User: The target is the FANCL C-terminal domain-containing protein from rosids, and the binder is an antibody Fv. The antibody covers a sheet-like face with greasy patches, charged side chains and flanking loops. Here are the sequences, each chain numbered straight through from its first residue.
Target: MPPDVEKNDQQVECGICYAQSLPIDDELRDNSGTGTDYTCDNTSCNKAFHSICLVDWLRSITTTRQSFDVLFGSCPYCSEPVAVKINSVKR
Starting antibody: VH: EVKLDETGGGLVQPGRPMKLSCVASGFTFKPILMNWVRQSPEKGLEWVAQIFYFHLITETYYSDSVKGRFTISRDDSKSSVYLQMNNLRAEDMGIYYCTSYYGDGDYWGQGTLVTVSA VL: DVVMTQTPLSLPVSLGDQASISCRSSQSLLDDFGYNQLHWYLQKPGQSPKLLIYKASNRASGVPDRFSGSGSGTDFTLKISRVEAEDLGVYFCSQDLYYPETFGGGTKLEIK

Modelled complex:
């Protein structure tokens, strides 16, 4: 059975901002109104985030590393490694 | 304990191909980003290639010196990253390390020596 | 590419001496969040490089407090307050703010 293309009716809350969709906001540009687009790879955690929210969180933490346009750090909930692309959130 | 083990180096004639392998162990999760970095006495440490995996999307990046000749790939079922090196040149000679970022540190394998005889 | 220039190329010391190694970058390594994306590695003989200092001044896990990093922008310094035998090897600085990642040429710390 091929997988369905699902509507975003079942969006989960971002673990950082606690919203399903980002607000409509000129400062957010392409991220305005978007749902979560990152899920922690730790299957025991599975917390969802907006990439922009996760980027903001990771940049506040001294141990976060960067390689080109990718940030590497720890999940806010389970502390296991995460990586997120910063080009996708603007710069 | 995180470990990276490179294999596949050796002696190769200029213009010939060689394939390097890197096996990762000790990760609970698949490595998200892997690099190849090489070291030679004349050029020191040089980044070579990167493979980035994020939400089923695979992206690859190459230094200008190897673009078009080298291909980085991964096989997650074998916890492995590969570097296919075609048309090897004398300037490609050196010790090749695979590397990964993990937590607040980074990890380097012990390296595999590539010798290109003129 | 960002050029990373280290001085000196060789640094002979006696055990217990202070050592100081300089790294200069061709572009500022200060990011938009106030972090300098400058890192220091130690490569001991026969081993691969190991991270020593990240973001100019933060010691990696397990690194003794006799190692300290300082500097900002384009000028950075690594200091070892009391050199021990296990500190011998080649020190490299690196930057990963700009594509591609680049490394300094190395500074060999040796006993003499």
């Amino acid at each position: 059975m091929p997988p369905d293309v699902e509507k975003n009716d079942q969006q989960v809350e971002c673990g950082i901002c606690y919203a399903q969709s980002l607000p409509i906001d000129d400062e957010l540009r392409d991220n305005s109104g978007t749902g979560t687009d990152y899920t922690c790879d730790n299957t025991s955690c599975n917390k969802a985030f907006h990439s922009i929210c996760l980027v903001d969180w990771l940049r506040s933490i001294t141990t976060t590393r960067q390689s080109f346009d990718v940030l590497f750090g720890s999940c806010p909930y389970c502390s296991e490694p995460v990586a997120v692309k910063i080009n996708s959130v603007k710069r | 304990e995180v470990k990276l083990d490179e294999t596949g180096g050796g002696l190769v004639q200029p213009g010939r191909p060689m394939k390097l392998s890197c096996v990762a162990s000790g990760f609970t999760f698949k490595p998200i980003l892997m690099n190849w970095v090489r070291q030679s006495p004349e050029k020191g440490l040089e980044w070579v290639a990167q493979i980035f995996y994020f939400h089923l999307i695979t992206e690859t990046y190459y230094s200008d010196s190897v673009k078009g000749r080298f291909t980085i790939s991964r096989d997650d079922s074998k916890s492995s990253v590969y570097l296919q090196m075609n048309n090897l040149r004398a300037e490609d000679m050196g010790i090749y390390y695979c590397t990964s970022y993990y937590g607040d540190g980074d990890y380097w394998g012990q390296g595999t020596l590539v010798t290109v005889s003129a | 590419d960002v050029v990373m220039t280290q001085t000196p190329l060789s640094l002979p010391v006696s055990l217990g001496d202070q050592a100081s190694i300089s790294c200069r970058s061709s572009q500022s390594l200060l990011d938009d969040f106030g972090y300098n994306q400058l890192h220091w590695y130690l490569q001991k003989p026969g081993q691969s490089p190991k991270l020593l200092i990240y973001k100019a001044s933060n010691r990696a896990s397990g690194v003794p407090d006799r190692f300290s990093g300082s500097g900002s922008g384009t000028d950075f310094t690594l200091k070892i307050s009391r050199v021990e035998a296990e500190d011998l090897g080649v020190y490299f600085c690196s930057q990963d703010l700009y594509y591609p990642e680049t490394f300094g040429g190395g500074t060999k710390l040796e006993i003499k």
What does the antibody meet there?

Expert: On the target, F72, V70 and P81 offer nonpolar surface, R65 and K85 carry positive charge, and the D37–D41 and T62–T64 loops lie at the edges. The heavy-chain covers much of the F72–P81–K85 side, while the light-chain works around R59, T62–T64, R65 and F68. Both the structures and the effects discussed here are expected from a structure prediction model and may not reflect real binding.

User: The first design changes two heavy-chain residues, F52->H in CDR-H2 and Y102->D in CDR-H3. What happens?

Expert: The modelled interface deteriorates, so the starting antibody remains the incumbent. F52 lies against the target's V70 and K85, and Y102 against P81; neither replacement is placed with any confidence. Histidine and aspartate are more polar, which probably suits these nonpolar neighbours less well, though the pair can't be separated.

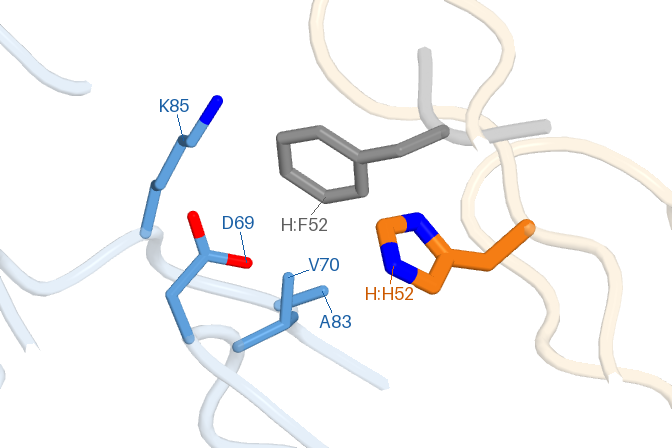
Heavy-chain F52->H near target D69, V70, A83 and K85, with the old side chain gray, the new one orange and the target blue. Here and below, any dashes link polar atoms that lie close in one sampled model; the text counts only contacts that most of the models share.

User: Next, still in CDR-H2, come heavy-chain F54->I and L56->K. How does this design compare?

Expert: The modelled interface improves, and this design becomes the incumbent. F54 sits by the target's Y38, whereas I54 lies against A83, V84 and K85. L56 has no lasting contact; K56 comes only loosely near D41, where its positive charge is plausibly welcome. The gain belongs to the pair.

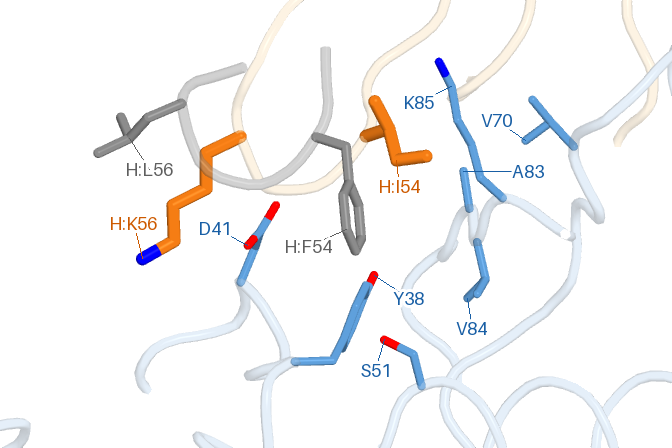
Heavy-chain F54->I and L56->K near target Y38, D41, S51, V70, A83, V84 and K85.

User: Now heavy-chain F29->H in CDR-H1 joins light-chain D96->F in CDR-L3. Does the interface change?

Expert: It deteriorates in the model, and the incumbent stays. H29 keeps F29's contacts with the target's E80 and P81. At light-chain 96, the salt bridge to R65 disappears: F96 rests on S67 instead, keeping only the backbone pairing with F68. Losing a negative charge beside R65 is a likely cost, but F29->H may contribute.

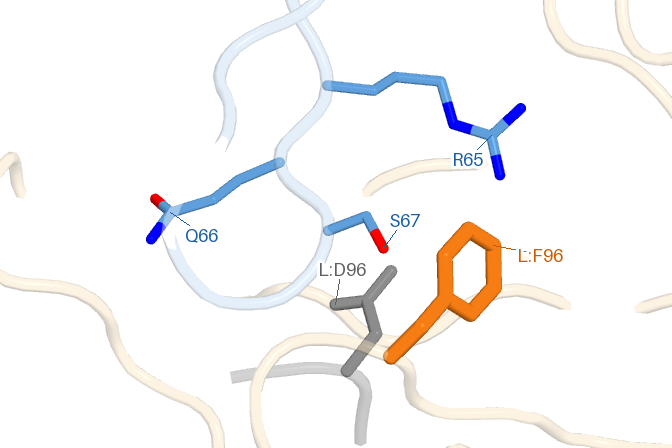
Light-chain D96->F near target R65, Q66 and S67.

User: What about heavy-chain I32->V in CDR-H1 together with Y102->F in CDR-H3?

Expert: This design takes over as the incumbent, because the modelled interface improves. V32 still covers the target's F72 and P81 but gives up I32's contacts with V82 and A83. In the incumbent Y102 has no steady partner, while F102 settles on G73, S74 and P81. Without the hydroxyl, the ring is less polar and perhaps better suited to P81. Some polar contacts to R65 are lost elsewhere, yet the net prediction is favourable.

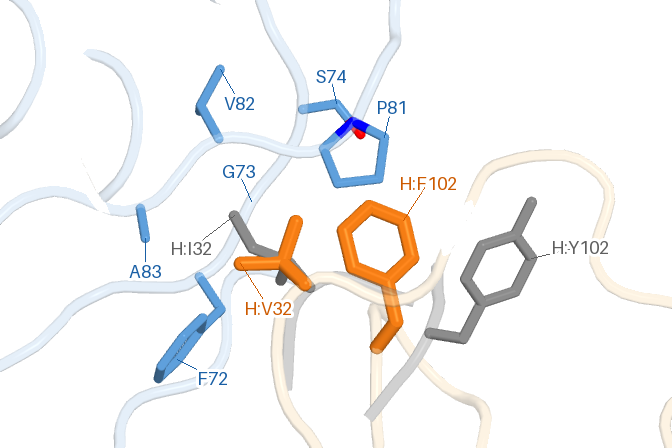
Heavy-chain I32->V and Y102->F near target F72, G73, S74, P81, V82 and A83.

User: The following design has three mutations: heavy-chain Y53->N in CDR-H2, light-chain Y54->V in the framework and light-chain Y99->F in CDR-L3. How does it do?

Expert: The modelled interface deteriorates, leaving the incumbent in place. Y53 only grazes the target's A83, and N53 has no steady contact. V54 keeps T63 but loses R65, plausibly because valine is smaller. Y99 touches F68, V89 and R91 and pairs through its backbone with K90; F99 holds none of these. The antibody also shifts on the target, so no single mutation can be blamed.

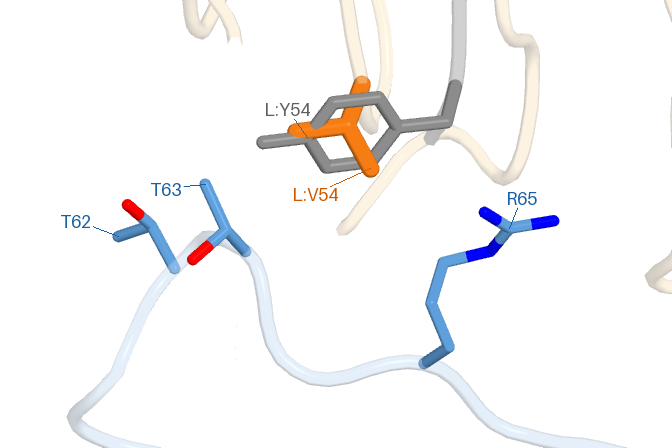
Light-chain Y54->V near target T62, T63 and R65.

User: Suppose light-chain Y35->F in CDR-L1 is combined with light-chain Y99->D in CDR-L3?

Expert: The modelled interface deteriorates badly, and the incumbent holds. Y35's side chain hydrogen-bonds to the backbone of the target's R59; F35 has no hydroxyl to do so and lies on T62 instead. D99 stays with F68 but loses V89, K90 and R91. The pose moves too, bringing heavy-chain E59 near the like-charged D69, so the shares remain unclear.

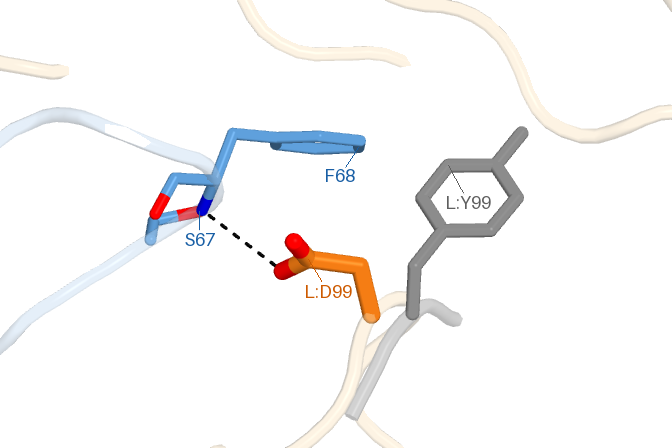
Light-chain Y99->D near target S67 and F68, with the old binder laid onto the new pose.

User: Next are heavy-chain L33->A in CDR-H1 and E59->T in CDR-H2. What do they do?

Expert: They bring a large predicted deterioration, so the incumbent is unchanged. A33 still touches the target's F72, with a smaller side chain. E59 forms a salt bridge with K85, which uncharged T59 cannot make. That lost charge pairing is a reasonable suspect, though the reduced bulk at 33 may matter as well.

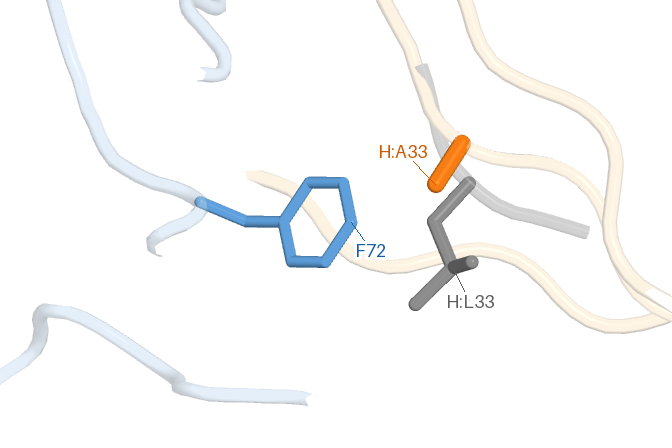
Heavy-chain L33->A near target F72.

User: Three heavy-chain mutations come next: F29->Y in CDR-H1, H55->N in CDR-H2 and Y101->T in CDR-H3. Where does that lead?

Expert: To a new incumbent: the modelled interface improves. Y29 stays on the target's E80 and P81. N55 keeps H55's contact with Y38 and adds side-chain hydrogen bonds to the backbone of D37 and T39, a natural role for a small polar amide. T101 keeps R65 and reaches F72, but Y101's bond to the backbone of Q66 goes. The three share the credit.

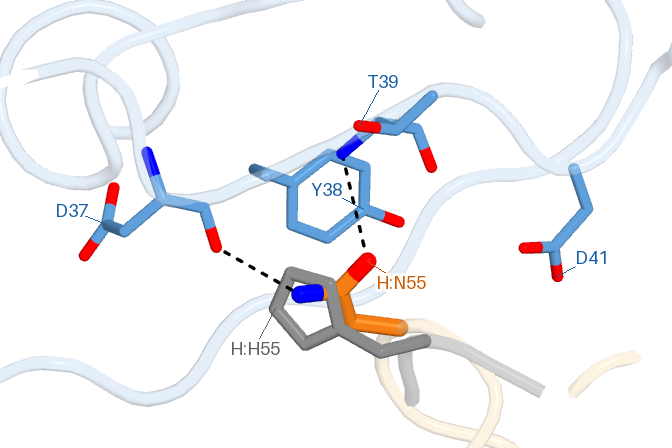
Heavy-chain H55->N near target D37, Y38, T39 and D41.

User: Heavy-chain I54->F in CDR-H2 now appears with light-chain H39->D in CDR-L1. What is the result?

Expert: The modelled interface deteriorates sharply, and the incumbent remains. I54 lies against the target's V70, A83 and K85, whereas F54 turns to Y38 and V84. The larger aromatic ring may fit that pocket of contacts less well. D39, like H39, makes only a loose approach to R65, so its part is uncertain.

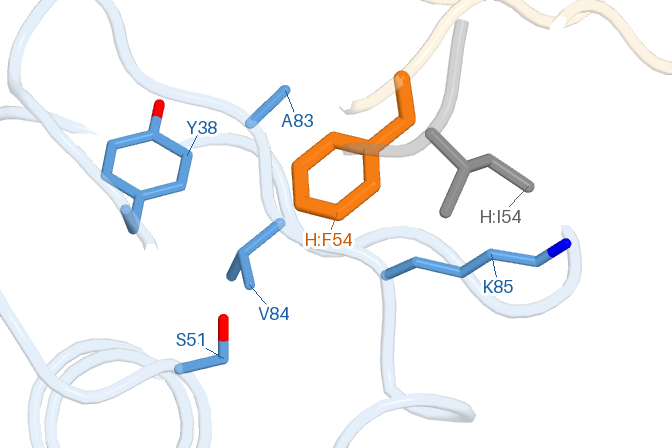
Heavy-chain I54->F near target Y38, S51, A83, V84 and K85, with the old binder laid onto the new pose.

User: And heavy-chain F52->N in CDR-H2 with light-chain Y35->G in CDR-L1?

Expert: That design deteriorates in the model, so the incumbent stands. F52 covers the target's S67, V70 and F72; N52, smaller and more polar, just brushes K85. G35 has no side chain to replace Y35's hydrogen bond to the backbone of R59. Both losses are plausible causes, and the pose shifts as well.

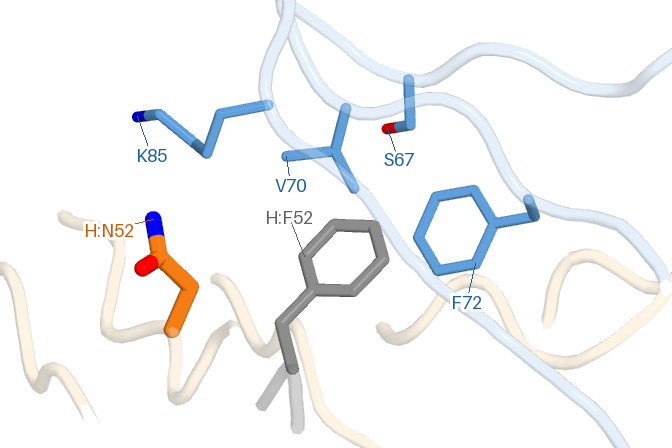
Heavy-chain F52->N near target S67, V70, F72 and K85.

User: Staying in CDR-H2, how do heavy-chain Y53->F and N55->D fare?

Expert: The predicted interface becomes far worse, and the incumbent is kept. Y53's contact with the target's D41 vanishes in F53. D55 lingers near D37 and T39 but loses N55's hydrogen bonds to their backbones and its contact with Y38. A negative charge close to D37 is probably unwelcome, although Y53->F is not ruled out.

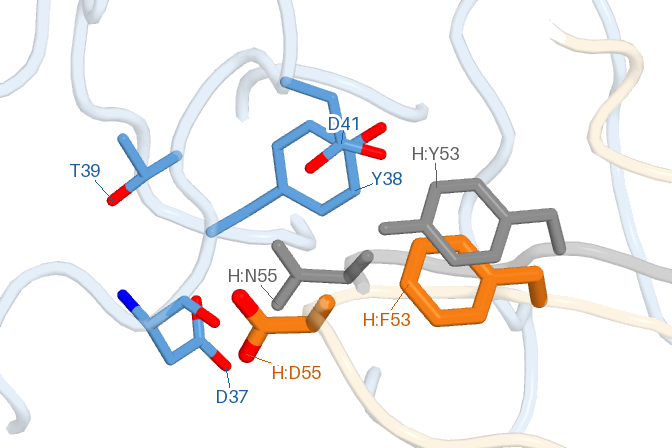
Heavy-chain N55->D and Y53->F near target D37, Y38, T39 and D41.

User: Consider three light-chain mutations: D31->E in CDR-L1, K55->H in CDR-L2 and Y99->M in CDR-L3.

Expert: The modelled interface deteriorates, with no change of incumbent. E31 remains a marginal contact near the target's R59 and Q66, and M99 still rests on F68. The clearest local change is at 55: K55 hydrogen-bonds to the backbone of T62 and T64, while H55 moves to R65 and Q66. That swap may be costly, but the whole pose shifts, so the cause stays open.

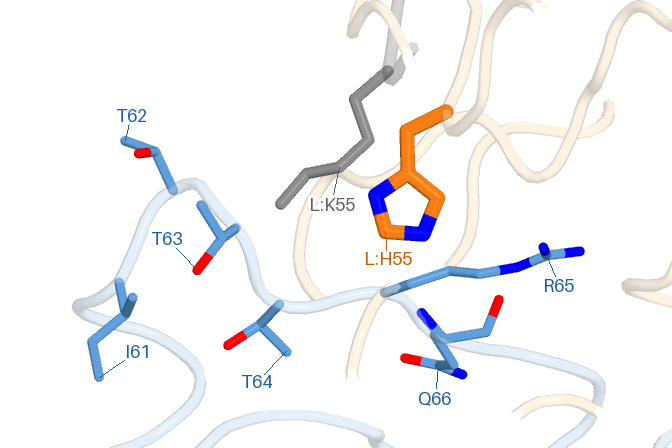
Light-chain K55->H near target I61, T62, T63, T64, R65 and Q66.

User: What if light-chain N58->E in CDR-L2 and L97->K in CDR-L3 are made together?

Expert: The modelled interface deteriorates greatly, and the incumbent survives. N58 is only loosely near the target's T62, and L97 near Q66 and F68; both replacements lose even that. Such weak contacts don't account for so large a drop. Heavy-chain F52 also loses S67 and Y53 loses D41, but why remains unclear.

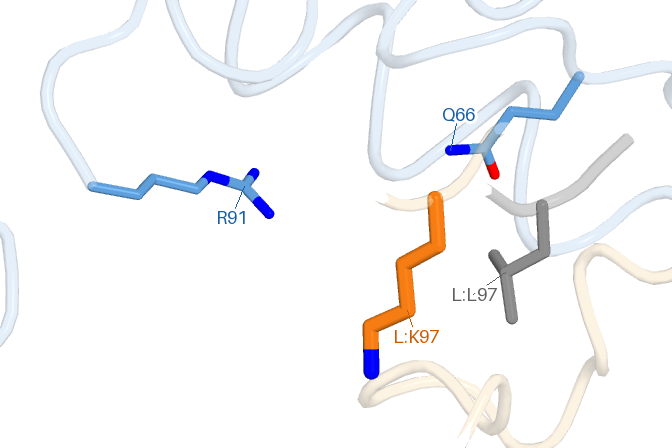
Light-chain L97->K near target Q66 and R91.

User: Heavy-chain V32->A in CDR-H1 and N55->T in CDR-H2 form the next design. What follows?

Expert: A large deterioration in the modelled interface, so the incumbent is retained. V32 covers the target's F72, P81 and A83, but the smaller A32 only skims A83. T55 keeps Y38 and loses N55's hydrogen bonds to the backbone of D37 and T39. Lost nonpolar cover and lost polar bonds could each contribute.

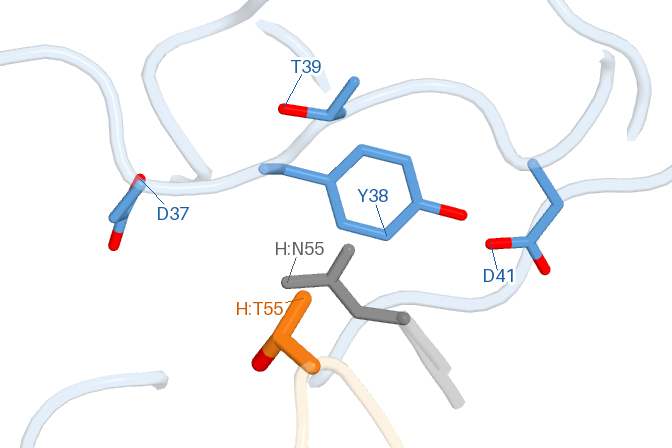
Heavy-chain N55->T near target D37, Y38, T39 and D41.

User: Now take heavy-chain T101->I and G103->H in CDR-H3, plus light-chain H39->W in CDR-L1.

Expert: The modelled interface is again much worse, and the incumbent doesn't change. I101 keeps the target's R65 but loses F72. G103 hydrogen-bonds to R65 through its own backbone; H103 gives this up and lies on G73 and P81. W39 gains contact with R65. Added bulk at 103 may disturb the loop, since F102 also loses G73, but the three effects can't be untangled.

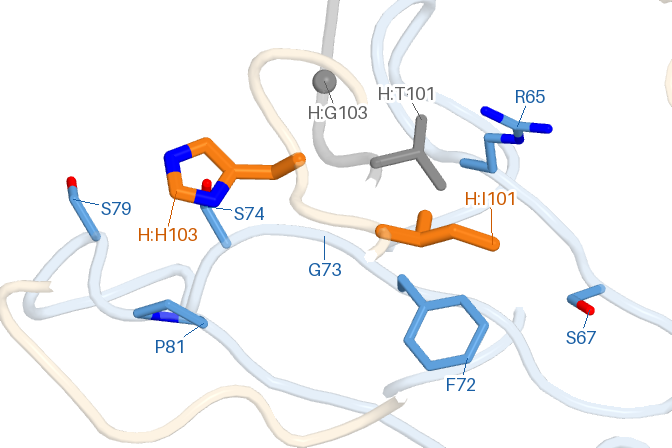
Heavy-chain G103->H and T101->I near target R65, S67, F72, G73, S74, S79 and P81.

User: How about light-chain D31->N in CDR-L1 with Y98->H in CDR-L3?

Expert: The modelled interface improves, giving a new incumbent. D31 hardly meets the target's Q66, whereas N31 hydrogen-bonds to it, a sensible match of polar amides. H98 stays as marginal beside F68 as Y98 was. Nearby, light-chain F33 gains V55 and I86. N31 has the clearer contact change, but the mutations weren't separated.

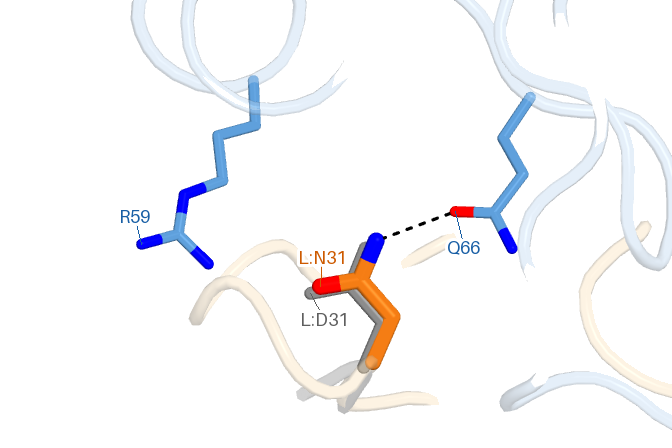
Light-chain D31->N near target R59 and Q66.

User: And heavy-chain G105->K in CDR-H3 with light-chain Y99->E in CDR-L3?

Expert: The modelled interface is essentially unchanged, so the incumbent stays. K105 remains as loosely placed near the target's R65 as G105. E99 keeps F68 but loses R91. The contacts don't show whether small effects cancel or neither mutation matters much.

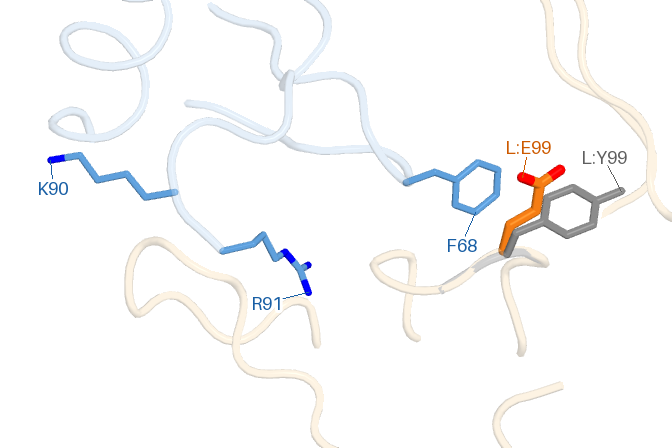
Light-chain Y99->E near target F68, K90 and R91.

User: Which design is the overall best, then?

Expert: It is the one carrying light-chain D31->N and Y98->H on top of the earlier accepted mutations. Its modelled interface is far better than the starting antibody's, though the predicted contacts are only moderately confident.
Final antibody: VH: EVKLDETGGGLVQPGRPMKLSCVASGFTYKPVLMNWVRQSPEKGLEWVAQIFYINKITETYYSDSVKGRFTISRDDSKSSVYLQMNNLRAEDMGIYYCTSTFGDGDYWGQGTLVTVSA VL: DVVMTQTPLSLPVSLGDQASISCRSSQSLLNDFGYNQLHWYLQKPGQSPKLLIYKASNRASGVPDRFSGSGSGTDFTLKISRVEAEDLGVYFCSQDLHYPETFGGGTKLEIK

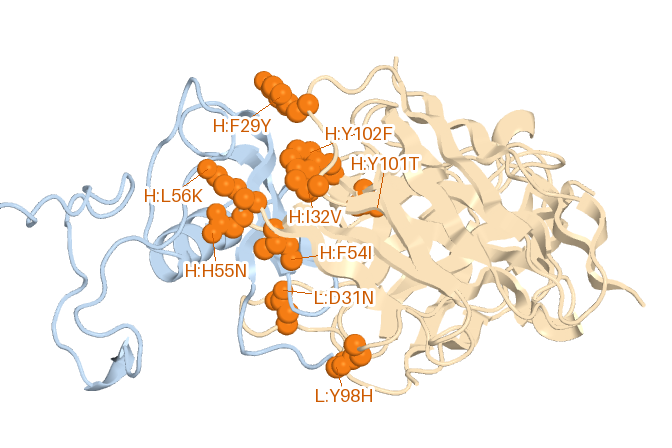
The whole final complex, with the target pale blue, the binder pale orange and the side chains that differ from the start shown as orange spheres.

User: So what does this target want from a binder?

Expert: The predictions favor nonpolar heavy-chain side chains over the target's F72, V70 and P81: V32, L33, F52, I54 and F102. Polar replacements at 52 and 102, alanine at 32 or 33, and phenylalanine at 54 all appear in designs that deteriorate. At the D37–T39 loop, N55 looks best, since aspartate and threonine both lose its hydrogen bonds. E59 suits K85, and G103 is best left without a side chain.

On the light-chain, Y35 should keep its hydroxyl for the backbone of R59, K55 its reach to T62 and T64, and D96 its negative charge near R65. N31 suits Q66. Y99 is less clear: phenylalanine, aspartate and methionine occur in worse designs, yet glutamate occurs in one that holds level. New charges at light-chain 58 and 97 are best avoided, though the reason is obscure. Nearly all these lessons come from mutations made together, so each is a lead to test singly, not a settled rule.